# Nanobody mutants against the Acinetobacter molybdopterin synthase sulfur carrier subunit

Target sequence: MSAVQVTIEGYGAIQRQLPSKLILDYPSEVLVSDVLAKIVNQYPEVQKALDRCACAIGEDIIARQTILKTDCTLVLLSPVAGG

Starting nanobody, numbered sequentially: AVQLQASGGGFVQPGGSLRLSCAASGFISSRDYIGWFRQAPGKEREFVSAINWSDGKTYYADSVKGRFTISRDNSKNTVYLQMNSLRAEDTATYYCARFNIRRIISGSGGDGEIVWGQGTQVTVSS

Predicted structure:
Amino acid sequence: MSAVQVTIEGYGAIQRQLPSKLILDYPSEVLVSDVLAKIVNQYPEVQKALDRCACAIGEDIIARQTILKTDCTLVLLSPVAGG
Amino acid sequence: AVQLQASGGGFVQPGGSLRLSCAASGFISSRDYIGWFRQAPGKEREFVSAINWSDGKTYYADSVKGRFTISRDNSKNTVYLQMNSLRAEDTATYYCARFNIRRIISGSGGDGEIVWGQGTQVTVSS
Repeated sequence: MSAVQVTIEGYGAIQRQLPSKLILDYPSEVLVSDVLAKIVNQYPEVQKALDRCACAIGEDIIARQTILKTDCTLVLLSPVAGG
Repeated sequence: AVQLQASGGGFVQPGGSLRLSCAASGFISSRDYIGWFRQAPGKEREFVSAINWSDGKTYYADSVKGRFTISRDNSKNTVYLQMNSLRAEDTATYYCARFNIRRIISGSGGDGEIVWGQGTQVTVSS
């Protein structure tokens, strides 16, 4: 799979700092960390909240060094609820 | 209902080590994560580490990777956070939490689906 579409969904505090729908297209596989860097480039104020998030795909937390090889939704979790 | 009790915090010099414990009482689903978050005064709570209850896979925030190790003891329903090479910026209240990513993503549980334990204070100072 060469092209990758990454849909970004934010939950918790970071949700307010991102558009409700954010889709990033890549011509080939991409590191999660590179996706996050592109988000910060477009929305610089999100940097601190993004640094505090857990990243997930499906039901799994993933490392920022994970390579995304197929279309996916990258979930950004800011679990400040209840706190 | 699940209850979480965090312990093991304290004072330590830079470069030192501490081991936090999180004892869970009640049922932990195979789909749950148990993990650690921390909050310094005046800062937002941040993710530190988590372990998947079904397969034992572990996850770390970049700021602690290589220095902290999360593990579990299935026989005791207890999760540990071994913190090595501690630095001043690690100073925070550490909270143990149980959460389910599927419920958070679905929106049905909202942001209230995280079960928090009481915090334990970690202070890294010379």

All structures and binding effects here are computed rather than measured.

## CDR3 and its CDR2 neighbours

Q: Classify the predicted effect on binding of isoleucine in place of the binder's Tyr59 and tryptophan in place of Ile105.

A: Decreased, relative to the starting parent. There, Tyr59 touches target Ile61 and Ile62, and Ile105 touches target Val75. The mutant cannot be placed reliably, so its contacts are unknown.

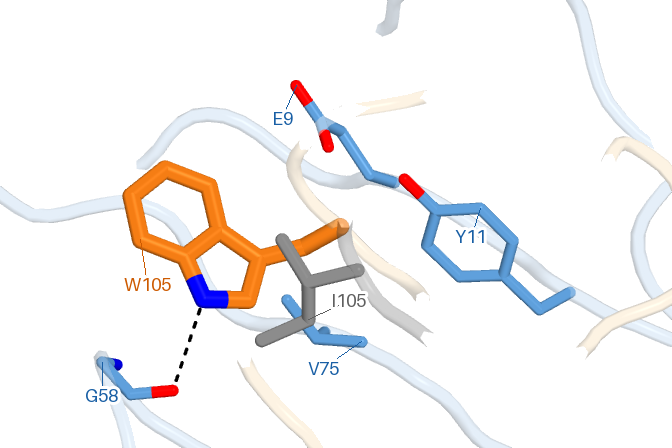
Tryptophan (orange) in place of Ile105 (gray), with target Tyr11 and Val75 (blue). The close-ups each come from a single predicted structure, whose polar contacts are dashed; the text follows the consensus of the predictions, so the two can differ.

Q: Is the nanobody predicted to bind better with histidine in place of Ile101 and tyrosine in place of Arg102?

A: No, far worse. The parent's Ile101 lies against target Ala56, Glu59, Asp60, Ile61 and Leu77, while Arg102 forms a salt bridge with Glu59. No dependable complex emerges, but tyrosine lacks the charge for that bridge.

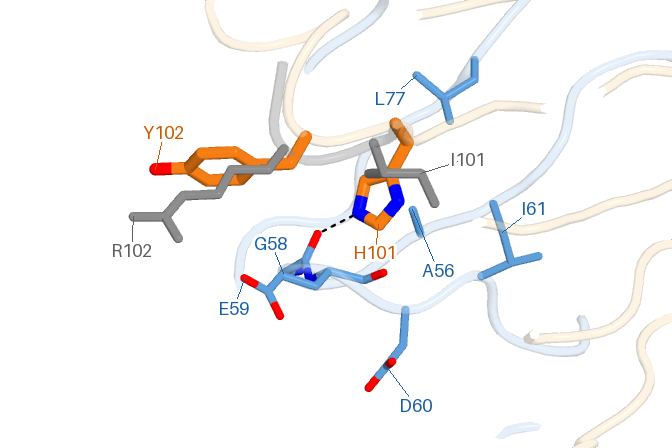
Histidine and tyrosine in place of Ile101 and Arg102, with target Glu59 and Ile61.

Q: I'm curious: do valine in place of Ile104 and tyrosine in place of Asp111 make the modelled nanobody hold on more firmly?

A: No, less firmly. Ile104 meets target Tyr11, whereas Asp111 has no steady partner. Shorter valine might reach that ring less well, although the mutant's placement is uncertain.

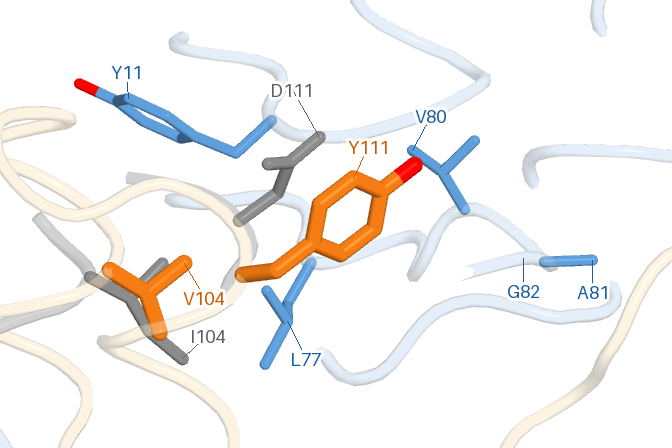
Valine and tyrosine in place of Ile104 and Asp111, with target Tyr11 and Val80.

Q: How would you characterise the impact of tyrosine in place of the binder's Ala50 and leucine in place of Ile104?

A: The predicted bound state is greatly destabilised. Ala50 grazes target Ile61, and Ile104 contacts target Tyr11. A bulky ring at 50 could crowd the interface, but no trustworthy structure supports this.

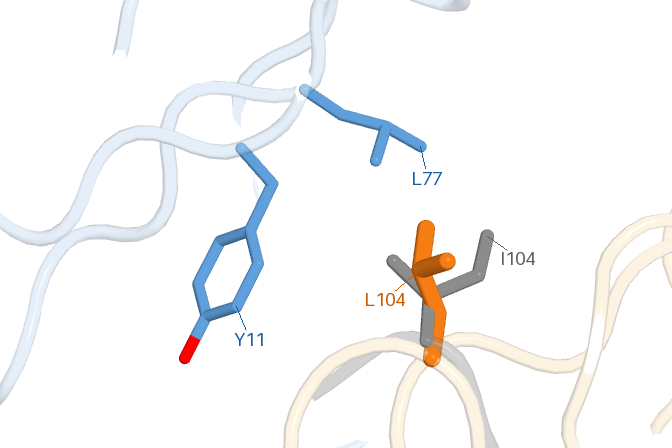
Leucine in place of Ile104, with target Tyr11 and Leu77.

Q: Classify the expected effect on binding of histidine in place of the binder's Ile101 and phenylalanine in place of Ile104.

A: Sharply decreased. Rings may fit poorly where the isoleucines meet target Ile61, Leu77 and Tyr11, though the new geometry is unresolved.

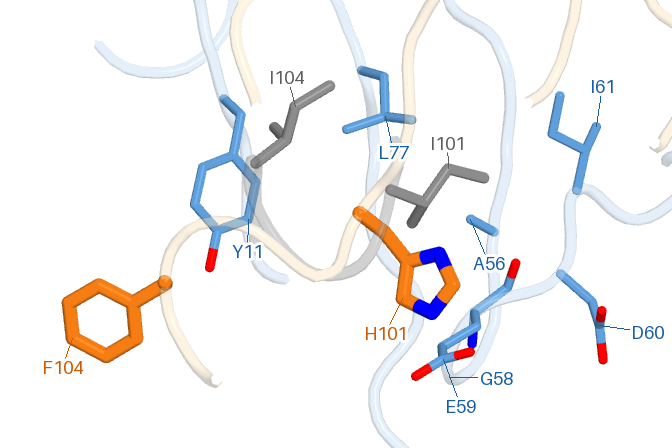
Histidine and phenylalanine in place of Ile101 and Ile104, overlaid on the parent's pose, with target Tyr11 and Ile61.

Q: Is the nanobody predicted to bind better with aspartate alone in place of Ile101?

A: No, far worse. No reliable arrangement is found. A carboxylate probably suits neither the target's nonpolar Ala56, Ile61 and Leu77 nor its acidic Glu59 and Asp60.

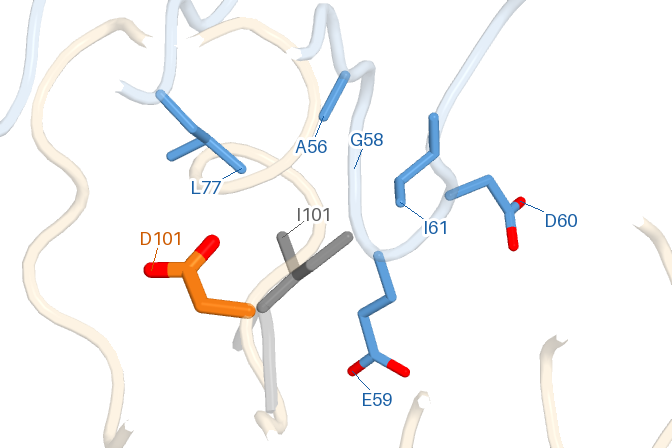
Aspartate in place of Ile101, overlaid on the parent's pose, with target Glu59, Asp60 and Ile61.

## Around the target's acidic loop

Q: Would you expect a firmer hold with lysine in place of the binder's Asn52 and isoleucine in place of Tyr59?

A: Yes, it is predicted to be firmer, and this mutant becomes the parent. Asn52 only brushes target Asp60, whereas positively charged lysine forms a salt bridge with it. Ile59 keeps tyrosine's contacts with target Ile61 and Ile62. Both mutations may contribute.

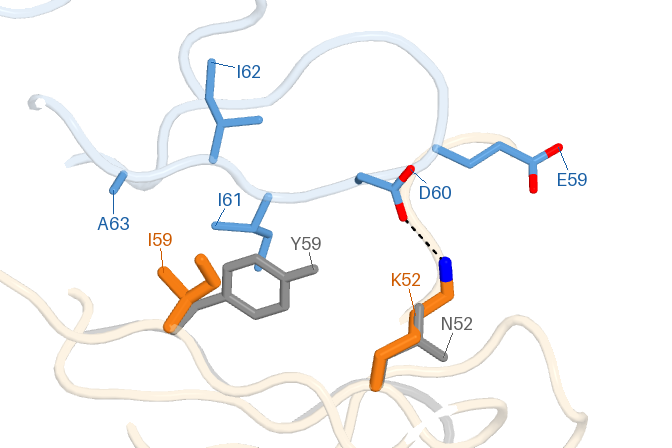
Lysine and isoleucine in place of Asn52 and Tyr59, with target Asp60, Ile61 and Ile62.

Q: How does glycine in place of Arg31, in CDR1, affect the bound state?

A: The modelled bound state is stabilised, and this mutant becomes the parent. Arginine's salt bridge to target Glu59 disappears, while binder Asp111 gains contact with target Gly12, and binder Ile114 with target Leu77. The local contacts do not explain the improvement.

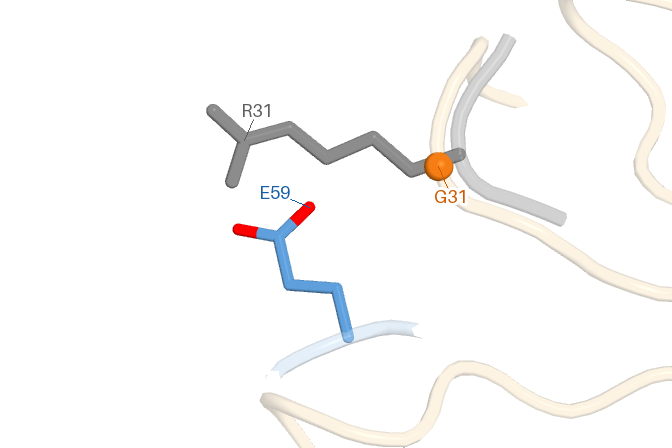
Glycine in place of Arg31, with target Glu59.

## CDR3 and the target's nonpolar surface

Q: Classify the predicted effect on binding of methionine in place of the binder's Phe99 and leucine in place of Ile114.

A: Essentially unchanged, so the parent stays. Met99 keeps target Ile61, Leu114 only skims target Pro79, and both lose target Leu77. These positions seem to tolerate some nonpolar exchange.

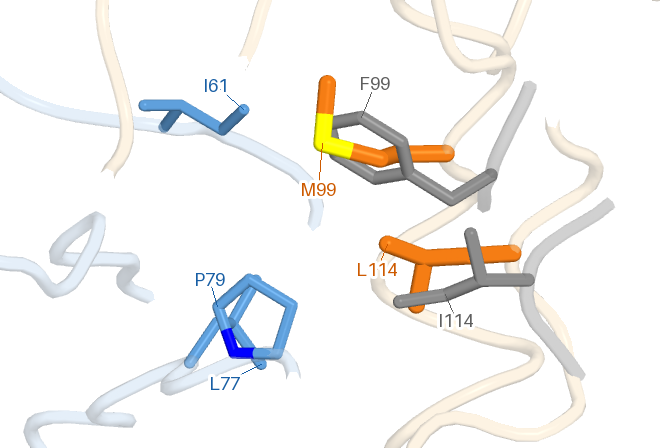
Methionine and leucine in place of Phe99 and Ile114, with target Ile61, Leu77 and Pro79.

Q: Does the modelled nanobody bind better with tyrosine in place of Ile59 and leucine in place of Ile101?

A: No, worse. Tyr59 keeps target Ile61 but loses Ile62 and Ala63. Leu101 gives up target Ala56 and Ile61, touching only Glu59 and Asp60. Either loss of nonpolar contact could matter.

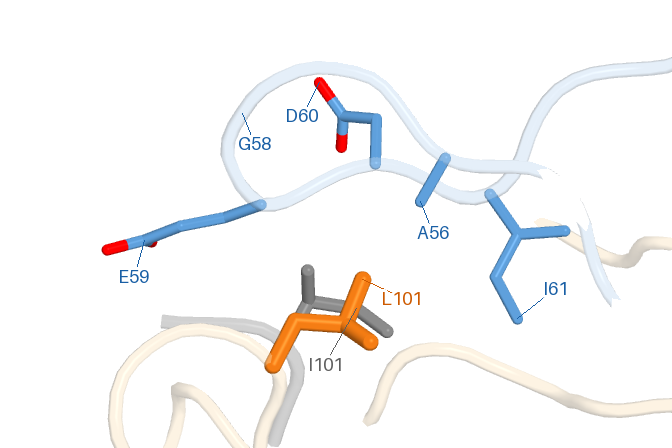
Leucine in place of Ile101, with target Ala56, Glu59, Asp60 and Ile61.

Q: I'd appreciate your insight: is the target held more firmly with valine in place of the binder's Ile101 and leucine in place of Ile105?

A: No, less firmly, by prediction. Val101 still meets target Ala56, Glu59 and Ile61, and Leu105 still meets target Tyr11 and Val75. Subtler shape effects may count, as binder Phe47 loses target Ile61 and binder Asp111 loses target Gly12 and Pro79.

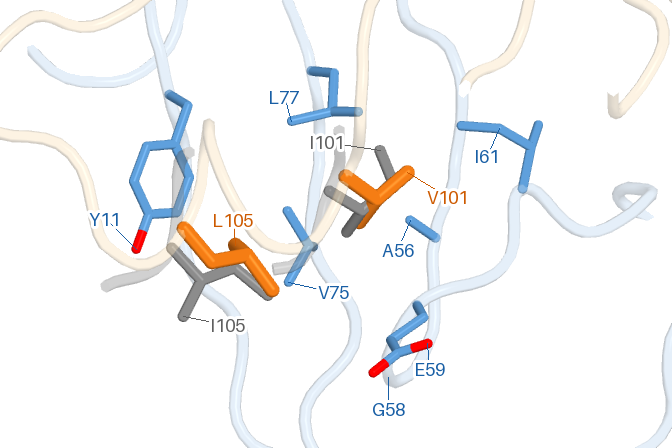
Valine and leucine in place of Ile101 and Ile105, with target Tyr11, Ala56 and Val75.

## CDR1 and CDR2 beside target Asp60 and Ile61

Q: How would you characterise the impact of leucine in place of the binder's Tyr33?

A: The computed bound state is destabilised. Tyrosine touches target Asp60 and Ile61 and hydrogen-bonds to the Ile61 backbone. Leucine still touches Ile61 but has no hydroxyl for that bond, a likely cause.

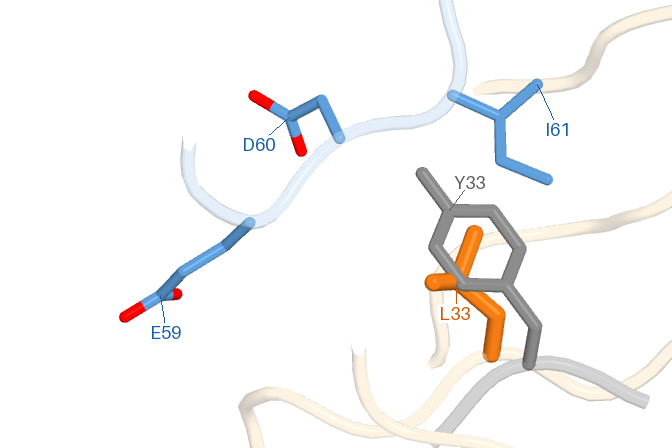
Leucine in place of Tyr33, with target Asp60 and Ile61.

Q: Classify the predicted effect on binding of arginine in place of the binder's Lys52.

A: Decreased. The salt bridge to target Asp60 survives, but binder Ile59 loses target Ala63 and binder Asp111 loses target Gly12. Arginine's broader head may disturb the fit despite carrying the same charge.

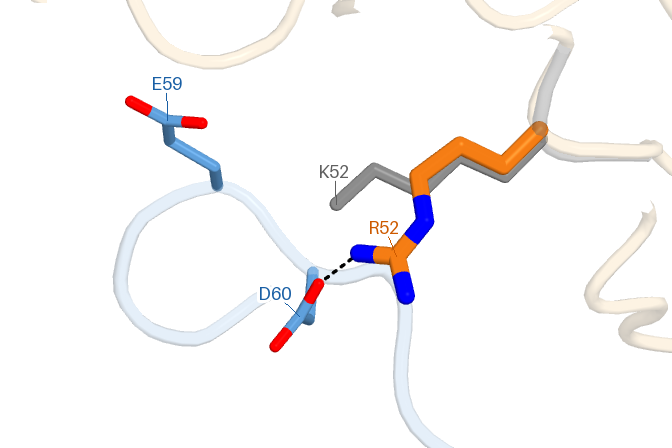
Arginine in place of Lys52, with target Glu59 and Asp60.

Q: Is the nanobody expected to bind better with tyrosine alone in place of Ile59?

A: No, worse. Isoleucine reaches target Ile61, Ile62 and Ala63, while tyrosine reaches only Ile61. This nonpolar stretch apparently suits isoleucine better, suggesting that it also helps in the earlier pairing with Lys52.

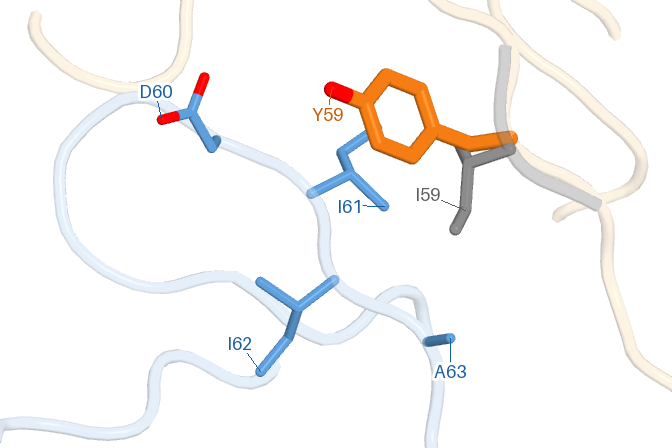
Tyrosine in place of Ile59, with target Ile61, Ile62 and Ala63.

Q: I'm curious: is the hold firmer with tyrosine in place of the binder's Ile59 and glutamate in place of Asp111?

A: No, it is predicted to be far less firm. Tyr59 again reaches only target Ile61. Glu111 touches target Val80 but loses aspartate's hydrogen bond to that backbone and its contacts with target Gly12 and Pro79. The drop exceeds that for tyrosine alone, so the longer acid probably adds a cost.

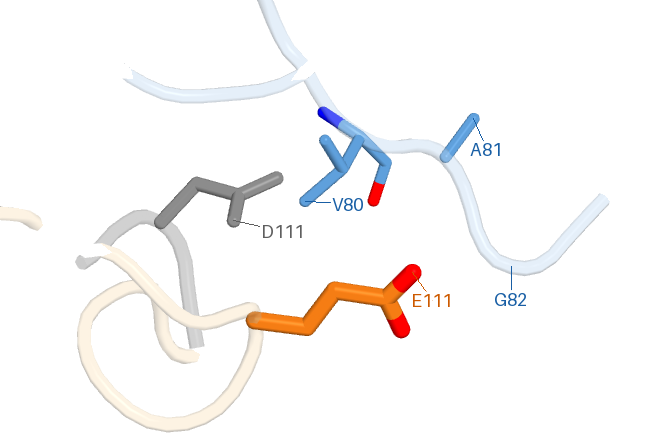
Glutamate in place of Asp111, with the parent overlaid on the new pose beside target Val80, Ala81 and Gly82.

## Across the CDR loops

Q: How do tryptophan in place of the binder's Ile59 and tyrosine in place of Ile114 affect the bound state?

A: The predicted bound state is stabilised, and this mutant becomes the parent. Trp59 keeps target Ile61 and trades Ile62 and Ala63 for Ala54. Tyr114 lightly brushes target Leu77 through Val80, where isoleucine rests on Leu77 and Pro79. Binder Phe47 leaves target Ile61 and gains Cys53, Leu77 and Pro79. This nonpolar repacking may explain the gain, which cannot be assigned to either mutation alone.

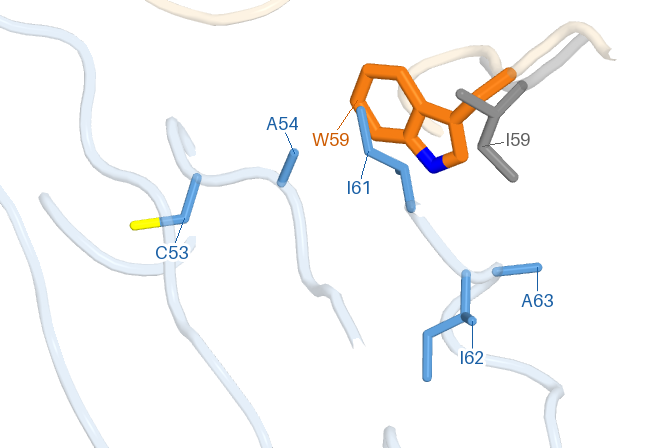
Tryptophan in place of Ile59, with target Ala54 and Ile61.

Q: Classify the computed effect on binding of methionine in place of the binder's Tyr33 and glutamate in place of Ile104.

A: Greatly decreased. The mutant's position is uncertain. Methionine cannot reproduce tyrosine's hydrogen bonds to the target backbone at Glu59 and Ile61, and glutamate would bring charge against target Tyr11 and Leu77.

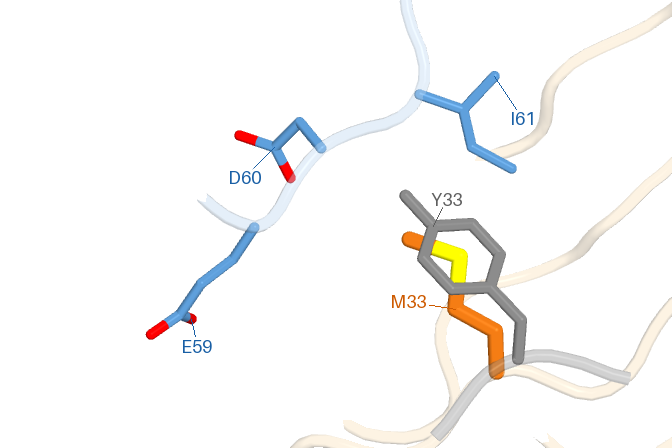
Methionine in place of Tyr33, with target Glu59 and Ile61.

Q: Is the nanobody predicted to bind better with histidine in place of Ile101 and asparagine in place of Ile105?

A: No, far worse. Ile101 meets target Glu59, Asp60 and Leu77, and Ile105 meets target Tyr11 and Val75. Polar replacements plausibly spoil this packing, though no credible complex shows how.

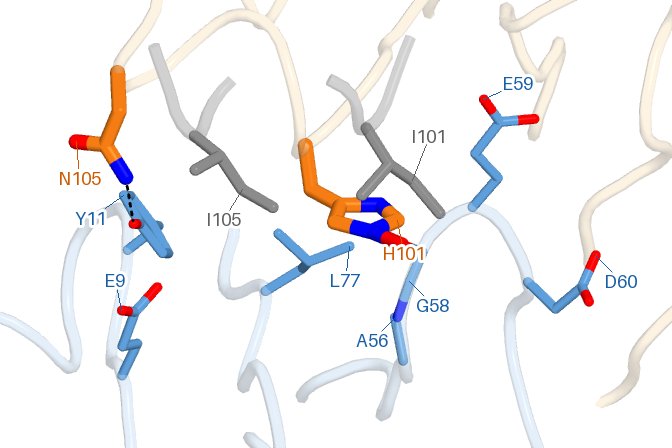
Histidine and asparagine in place of Ile101 and Ile105, with target Tyr11, Glu59 and Leu77.

## The whole interface

The best design, predicted to bind far better than the start, carries Gly31, Lys52, Trp59 and Tyr114: AVQLQASGGGFVQPGGSLRLSCAASGFISSGDYIGWFRQAPGKEREFVSAIKWSDGKTWYADSVKGRFTISRDNSKNTVYLQMNSLRAEDTATYYCARFNIRRIISGSGGDGEYVWGQGTQVTVSS

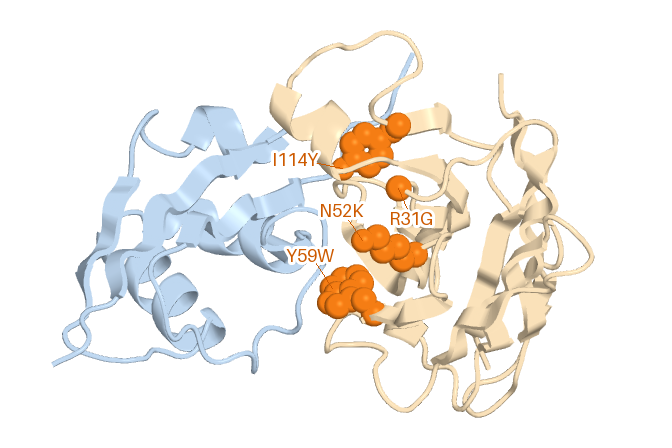
The final complex, with the target pale blue, the binder pale orange and side chains differing from the start as orange spheres.

At the target's Glu59 to Ile61 loop, the predictions favor a binder with Tyr33 for backbone hydrogen bonds, and Lys52 and Arg102 for salt bridges. Over the neighbouring strands, they favor isoleucines at binder positions 101, 104 and 105. Position 59 does better with isoleucine than tyrosine, and better still with tryptophan accompanied by Tyr114. Glycine is preferred to arginine at 31. The binder's framework residues Phe37, Phe47 and Trp116, never varied here, supply aromatic contacts around target Pro79.

The predictions disfavor aspartate at binder position 101, leucine at 33 and arginine at 52. Every paired mutation that disturbs Ile101, Ile104 or Ile105 also fares worse, even with similar side chains, suggesting that this surface selects for shape as well as hydrophobicity.